Designing a nanobody against bleomycin resistance protein

The target is bleomycin resistance protein from Alphaproteobacteria: MSTLVPELDVRDLAGSLAFWCDGLGFRVAYARPEDGFAFLEREGAQVMLCRANGNWGTAALEPPLGRGINLQVTVAAIAPLLTRLDTLCWPLFRAPHEARYRVGSGEVTLRQFLVQDPDGYLLRFAQTITPGEPASSR

The starting nanobody, numbered sequentially along its chain: EVQLVESGGGLVQPGGSLTLSCAASGFTISGYNSAWYRQAPGKKRELVAGVLANGISNYMDSVKGRFTISRDNAKNSVYLQMNSLRAEDTAVYYCAAVNPSLGPRRYWGQGTLVTVSS

Co-folded model of the target and the binder:
């Protein structure tokens, strides 16, 4: 289990589970339906969904939720996610694109897209294309 | 019977505007994700704009700032306002709707042709 796992308040847990599981390919690792709670996993990514009940509220919840945050999820391939989202008529926040990021003395190239969940939480799905290496890449 | 019926397509000059309409019958559009797709000759069908049941909308990059999707639940209809049209917007435009909670069935209209030409 990761040492940091986000817990997201959601307005409709059943609808969120349909999106995160059927749409994004997460699985429910465990749940407490009596508490409106589910723990999700995909490719090592872990996320908790909780029906909003005011317990951890810092302000009134106005969509889109999670303003100022994006959750990056590293995946082996983004194409299956794009296919699932298209089947759901689900618009992307940002279309697939390549992004290059400096990592210490090197650079990584990612192919990524962004999508919002039903409450507006922003997800960034990234597939590693080529670790940035000058002159001698393999 | 469940139907989506598009209207509003036609011939328009570059820089012009059109409003596409999609009227739903046999189901209530408010519970559905709705989208406009387009398909140009020899190209894959692509999602142009979508509006989710919860009201979140988004657009493909090439139409952002020019196109606006909206849903009118009282009229059971979805609209696409297209402004500043370009030749590359020429396509058959399709309305689609799905309720993921009711299963994978996605409903499609028959399409309406938009031609942007001088």
């Amino acid at each position: 289990m990761s040492t940091l796992v986000p817990e997201l308040d959601v307005r409709d847990l059943a609808g969120s589970l349909a999106f995160w599981c059927d749409g994004l390919g997460f699985r429910v690792a465990y749940a407490r339906p009596e508490d409106g709670f589910a723990f999700l996993e995909r490719e090592g990514a872990q996320v908790m969904l909780c029906r909003a009940n005011g317990n951890w509220g810092t302000a009134a919840l106005e969509p889109p939720l999670g303003r100022g945050i994006n959750l990056q999820v590293t995946v082996a391939a983004i194409a299956p996610l794009l296919t699932r989202l298209d089947t759901l008529c689900w618009p992307l926040f940002r279309a697939p694109h390549e992004a290059r990021y400096r990592v210490g003395s090197g650079e990584v190239t990612l192919r990524q897209f962004l999508v919002q969940d039903p409450d507006g939480y922003l997800l960034r799905f990234a597939q590693t294309i080529t670790p940035g290496e000058p002159a001698s890449s393999r | 019977e469940v139907q989506l019926v598009e209207s509003g397509g036609g011939l328009v000059q570059p820089g012009g505007s059109l409003t596409l309409s999609c009227a739903a019958s046999g189901f209530t559009i408010s519970g559905y994700n709705s989208a406009w797709y387009r398909q140009a000759p020899g190209k894959k069908r692509e999602l142009v704009a979508g509006v989710l049941a919860n009201g979140i909308s988004n657009y493909m990059d090439s139409v952002k700032g020019r196109f606006t999707i909206s849903r009118d639940n009282a009229k059971n209809s979805v609209y696409l306002q297209m402004n500043s049209l370009r030749a590359e917007d020429t396509a058959v435009y399709y309305c689609a709707a799905v309720n993921p909670s009711l299963g994978p069935r996605r409903y499609w209209g028959q399409g309406t042709l938009v031609t942007v030409s001088s």

All structures and binding effects here are computed predictions, and none has been measured.

Step 1. What does N33F+I56L do to the starting nanobody, our first reference?

Prediction: Binding is greatly reduced. In the reference, binder Asn33 in CDR1 hydrogen-bonds to the backbone of target Leu88, and Ile56 in CDR2 rests against target Pro118. The variant cannot be placed reliably on the target. Phenylalanine cannot supply that hydrogen bond, but either mutation could be responsible.

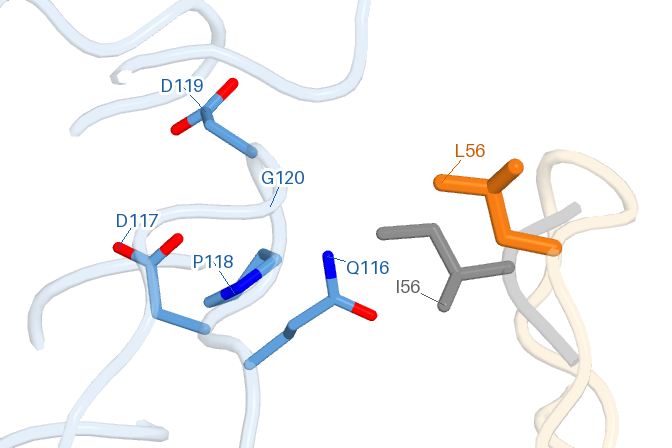
I56L near target Pro118, with the old side chain gray, the new one orange and target residues blue. Only one of the repeated predictions is pictured each time, with dashes for its possible hydrogen bonds; some don't hold up in repeat predictions, and the text doesn't count them.

Step 2. How does G50Y+R106G compare with the reference?

Prediction: Binding is sharply reduced. Binder Gly50 in CDR2 grazes target Pro91, while Arg106 in CDR3 forms a salt bridge with target Asp86 and a hydrogen bond to its backbone. No dependable complex emerges for the variant. Tyrosine may crowd the interface and glycine removes the charge, but the effects cannot be separated.

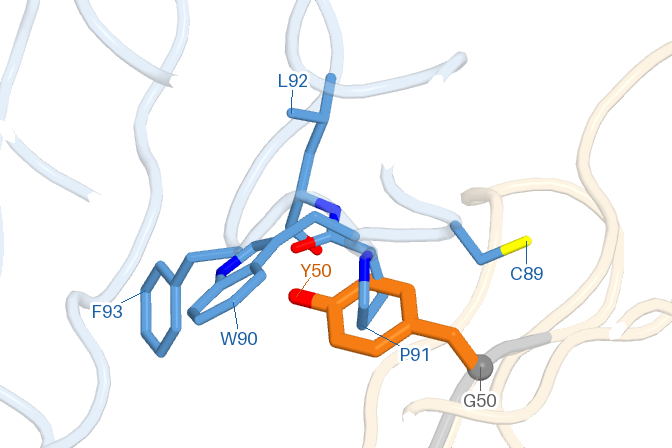
G50Y beside target Trp90, Pro91 and Leu92.

Step 3. What happens with G50M+N54I, both in CDR2?

Prediction: The pair greatly reduces binding. Binder Asn54 hydrogen-bonds to the backbone of target Pro118, which an isoleucine side chain cannot do, and methionine adds bulk near target Pro91. Either could matter, though the variant's position is too uncertain to tell.

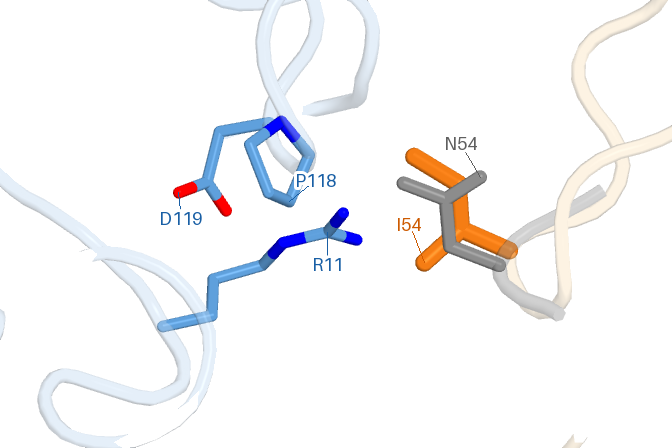
N54I with target Arg11, Pro118 and Asp119.

Step 4. What is the effect of A35L in CDR1?

Prediction: Binding is strongly reduced. The methyl group of binder Ala35 sits against target Cys89, and with leucine there is no convincing fit. Both side chains are nonpolar, so lack of room is the likely cause.

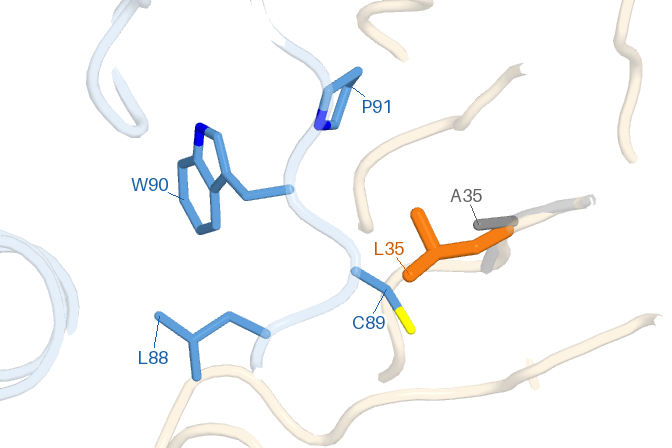
A35L near target Leu88, Cys89 and Trp90.

Step 5. How does R106Y fare in CDR3?

Prediction: Binding is much reduced. Besides pairing with target Asp86, binder Arg106 lies along target Thr87 and Cys89. The tyrosine variant has no reliable placement. Tyrosine is large and can hydrogen-bond but is neutral, which suggests that arginine's charge and flexible reach matter here.

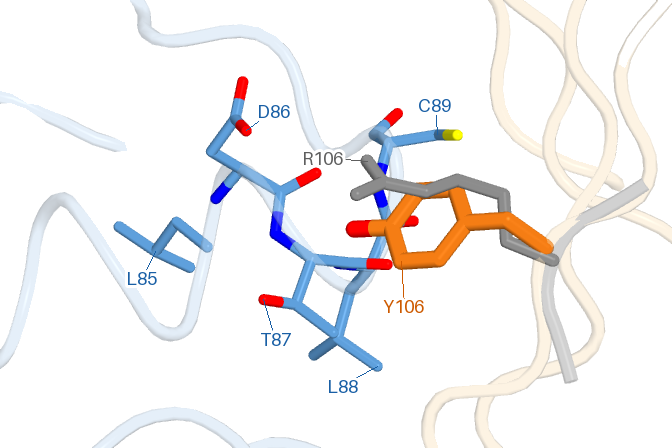
R106Y beside target Asp86, Thr87 and Cys89.

Step 6. What follows from N58K in CDR2?

Prediction: This mutation sharply reduces binding. Binder Asn58 nestles against target Pro91 and Phe93 and hydrogen-bonds to the backbone of Leu92. Lysine's contacts cannot be assigned with confidence, but its long, charged side chain probably suits this spot less well than a compact amide.

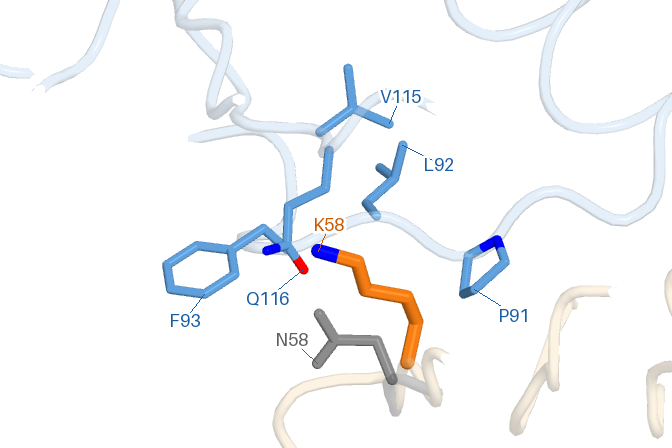
N58K with target Pro91, Leu92, Phe93 and Gln116.

Step 7. What does P100R do in CDR3?

Prediction: Binding is greatly reduced. Binder Pro100 makes a nonpolar contact with target Leu88, and the variant yields no trustworthy complex. Arginine may bring charge into unsuitable surroundings, or simply be too long.

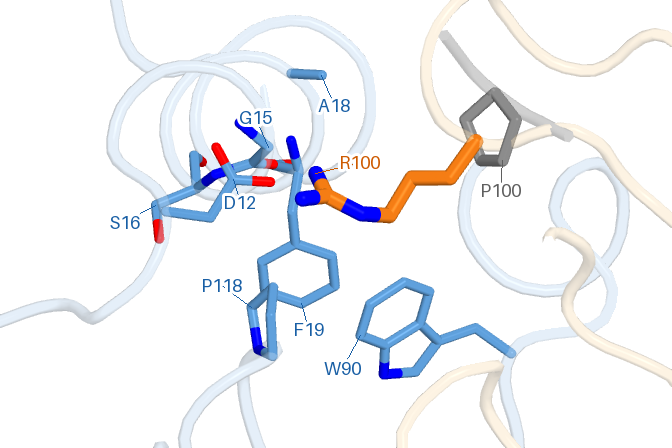
P100R near target Ala18, Phe19 and Trp90.

Step 8. How does S34L in CDR1 affect the design?

Prediction: Binding is improved. Binder Ser34 has no consistent target contact, and leucine only brushes target Cys89. Elsewhere, binder Asn33 gains a hydrogen bond to the backbone of target Thr87, and binder Asn33 and Leu52 settle against target Leu88. Binder Tyr37 and Arg106 lose their packing against target Cys89. The benefit therefore seems indirect, perhaps from repositioned neighbours. S34L joins the reference.

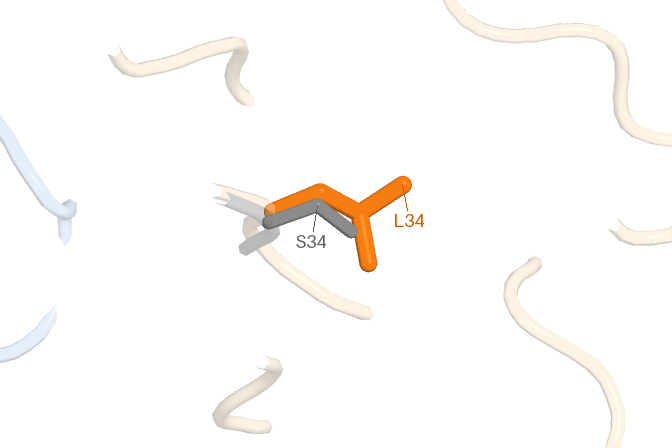
S34L, with no target residue close enough to draw.

Step 9. What happens when V98A is added in CDR3?

Prediction: The mutation improves binding. Binder Val98 only skims target Thr87 and Cys89, whereas alanine fits against Leu88 and Cys89 as the nanobody shifts. Framework Tyr37 gains hydrogen bonds to the side chain and backbone of target Asp86. Binder Asn33 moves its hydrogen bond from the backbone of target Thr87 to that of Leu88, giving up its packing there, and binder Leu47 leaves target Trp90. The smaller side chain plausibly lets the target seat more closely. The reference becomes S34L+V98A.

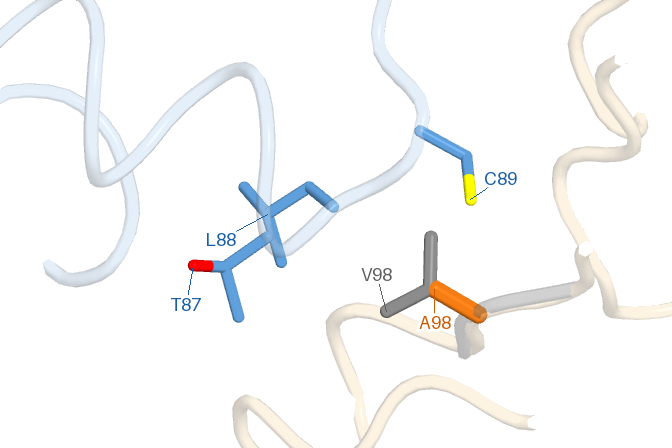
V98A beside target Thr87, Leu88 and Cys89.

Step 10. What comes of S101A+P104R in CDR3?

Prediction: Binding is essentially unchanged. Neither serine nor alanine at binder position 101 holds a contact with the target. Binder Pro104 lightly touches target Thr87, and arginine finds no lasting partner, so little seems to be gained or lost. Neither mutation is kept.

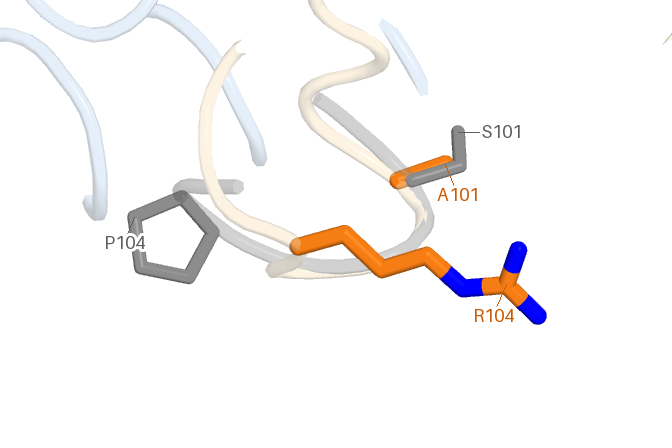
S101A+P104R, with no target residue near enough to show.

Step 11. How does N33D fare in CDR1?

Prediction: Binding is strongly reduced. Binder Asn33 hydrogen-bonds to the backbone of target Leu88 and leans on Cys89, while the variant has no well-defined binding position. Aspartate has nearly the same shape, but it is negative and lacks the amide NH2. This points to a need for a neutral hydrogen-bond donor, which phenylalanine in step 1 also lacks.

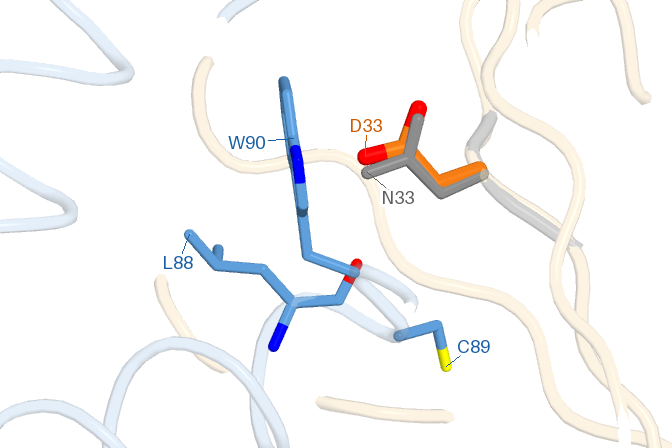
N33D with target Leu88, Cys89 and Trp90.

Step 12. What is the effect of I29L+A98V, in CDR1 and CDR3?

Prediction: Binding is reduced. Binder position 29 makes no persistent target contact with either side chain. Val98 rests on target Thr87 in place of alanine's contacts with Leu88 and Cys89, and the nanobody shifts. Binder Asn33 and Leu47 return to their contacts from before step 9, while binder Tyr37 and Asn54 lose hydrogen bonds to the backbones of target Asp86 and Pro118, respectively. Step 9 makes valine the likelier cause, although I29L may contribute. The reference stands.

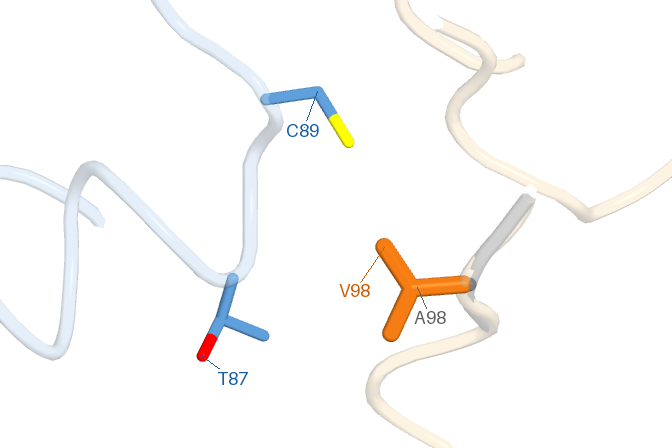
A98V near target Thr87 and Cys89.

Step 13. What does G50E do in CDR2?

Prediction: Glutamate greatly reduces binding. Binder Gly50 just reaches target Pro91, and the variant cannot be positioned with any certainty. Crowding or a buried charge could explain this. Crowding would also fit the tyrosine and methionine variants, though each of those carries another mutation.

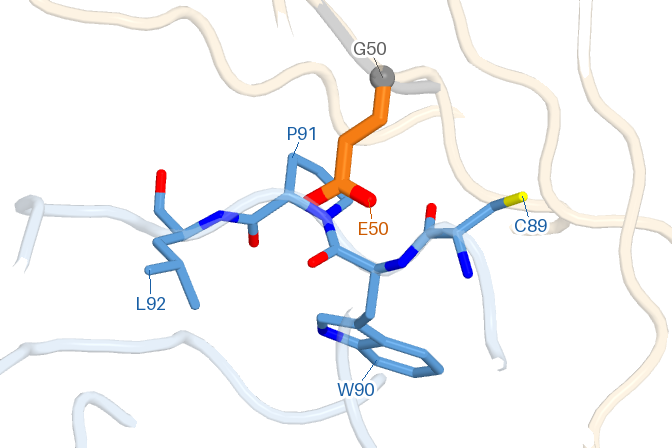
G50E beside target Cys89, Trp90 and Pro91.

Step 14. How does A98T in CDR3 compare with the reference?

Prediction: Binding is sharply reduced. Binder Ala98 lies against target Leu88 and Cys89, and threonine gives no dependable arrangement. Like valine, it branches close to the backbone and may obstruct a close approach. Its hydroxyl may also lack a partner, which could explain a larger loss than with valine.

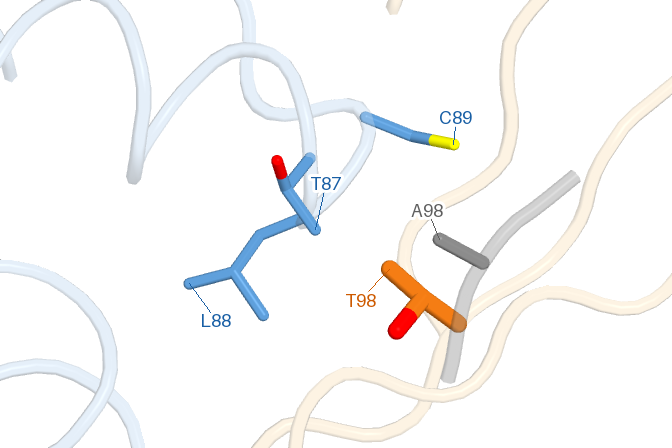
A98T with target Thr87, Leu88 and Cys89.

Step 15. What happens with P100I+P104R in CDR3?

Prediction: Together they improve binding. Binder Pro100 contacts target Leu88 and Trp90, whereas isoleucine rests on Ala18 in a target helix. Binder Arg104 grazes target Arg84 and Thr87, where proline brushes only Thr87. Steps 7 and 10 suggest that nonpolar packing at position 100 supplies the gain, but P100I is not tested alone, so the credit belongs to the pair. Both enter the reference.

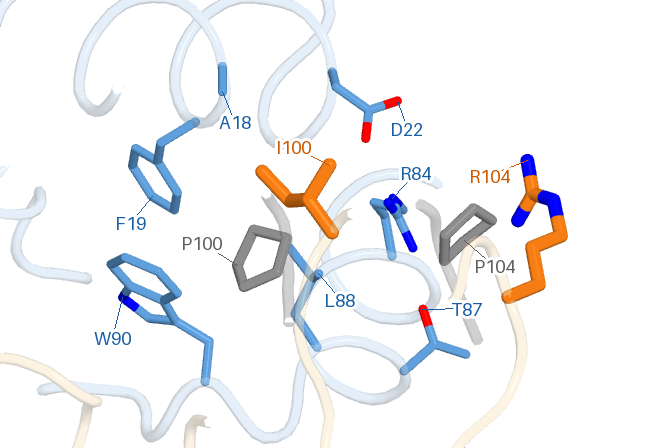
P100I+P104R near target Ala18, Arg84, Thr87, Leu88 and Trp90.

Step 16. What follows from S57A in CDR2?

Prediction: Binding stays about the same. Neither serine nor alanine at this binder position engages the target consistently, so the hydroxyl appears dispensable. The mutation is not carried forward.

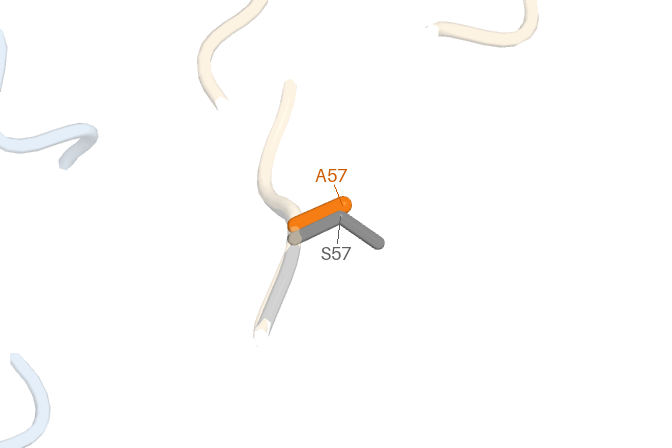
S57A, with no target residue within drawing range.

The best design overall is S34L+V98A+P100I+P104R, with predicted binding greatly improved over the start and a confidently modelled interface.

Its sequence: EVQLVESGGGLVQPGGSLTLSCAASGFTISGYNLAWYRQAPGKKRELVAGVLANGISNYMDSVKGRFTISRDNAKNSVYLQMNSLRAEDTAVYYCAAANISLGRRRYWGQGTLVTVSS

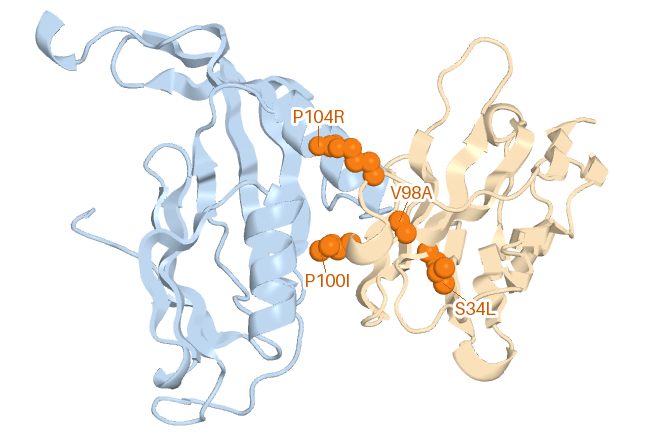
The whole final complex, with the target pale blue, the binder pale orange and side chains that differ from the start as orange spheres.

The predictions favor a binder that follows the target from Asp86 to Arg94, offering hydrogen bonds to its backbone and opposite charges at each end. Binder Arg106 and Tyr37 hold target Asp86, while binder Asp61 pairs with target Arg94. Binder Asn33, Lys64 and Asn54 bond to the backbones of target Leu88, Phe93 and Pro118, respectively. Binder Asn58 covers target Pro91 to Phe93 and bonds to Gln116, and binder Leu47 and Leu52 provide nonpolar packing along target Cys89 to Pro91. The roles of binder positions 37, 47, 52, 61 and 64 rest on modelled contacts alone.

Near target Cys89 and Pro91, the predictions favor very small binder residues: alanine at 35 and 98, and glycine at 50. They also favor leucine at 34, and isoleucine at 100 together with arginine at 104. They argue against enlarging the small residues, putting aspartate at 33, lysine at 58 or arginine at 100, and giving up the arginine at 106.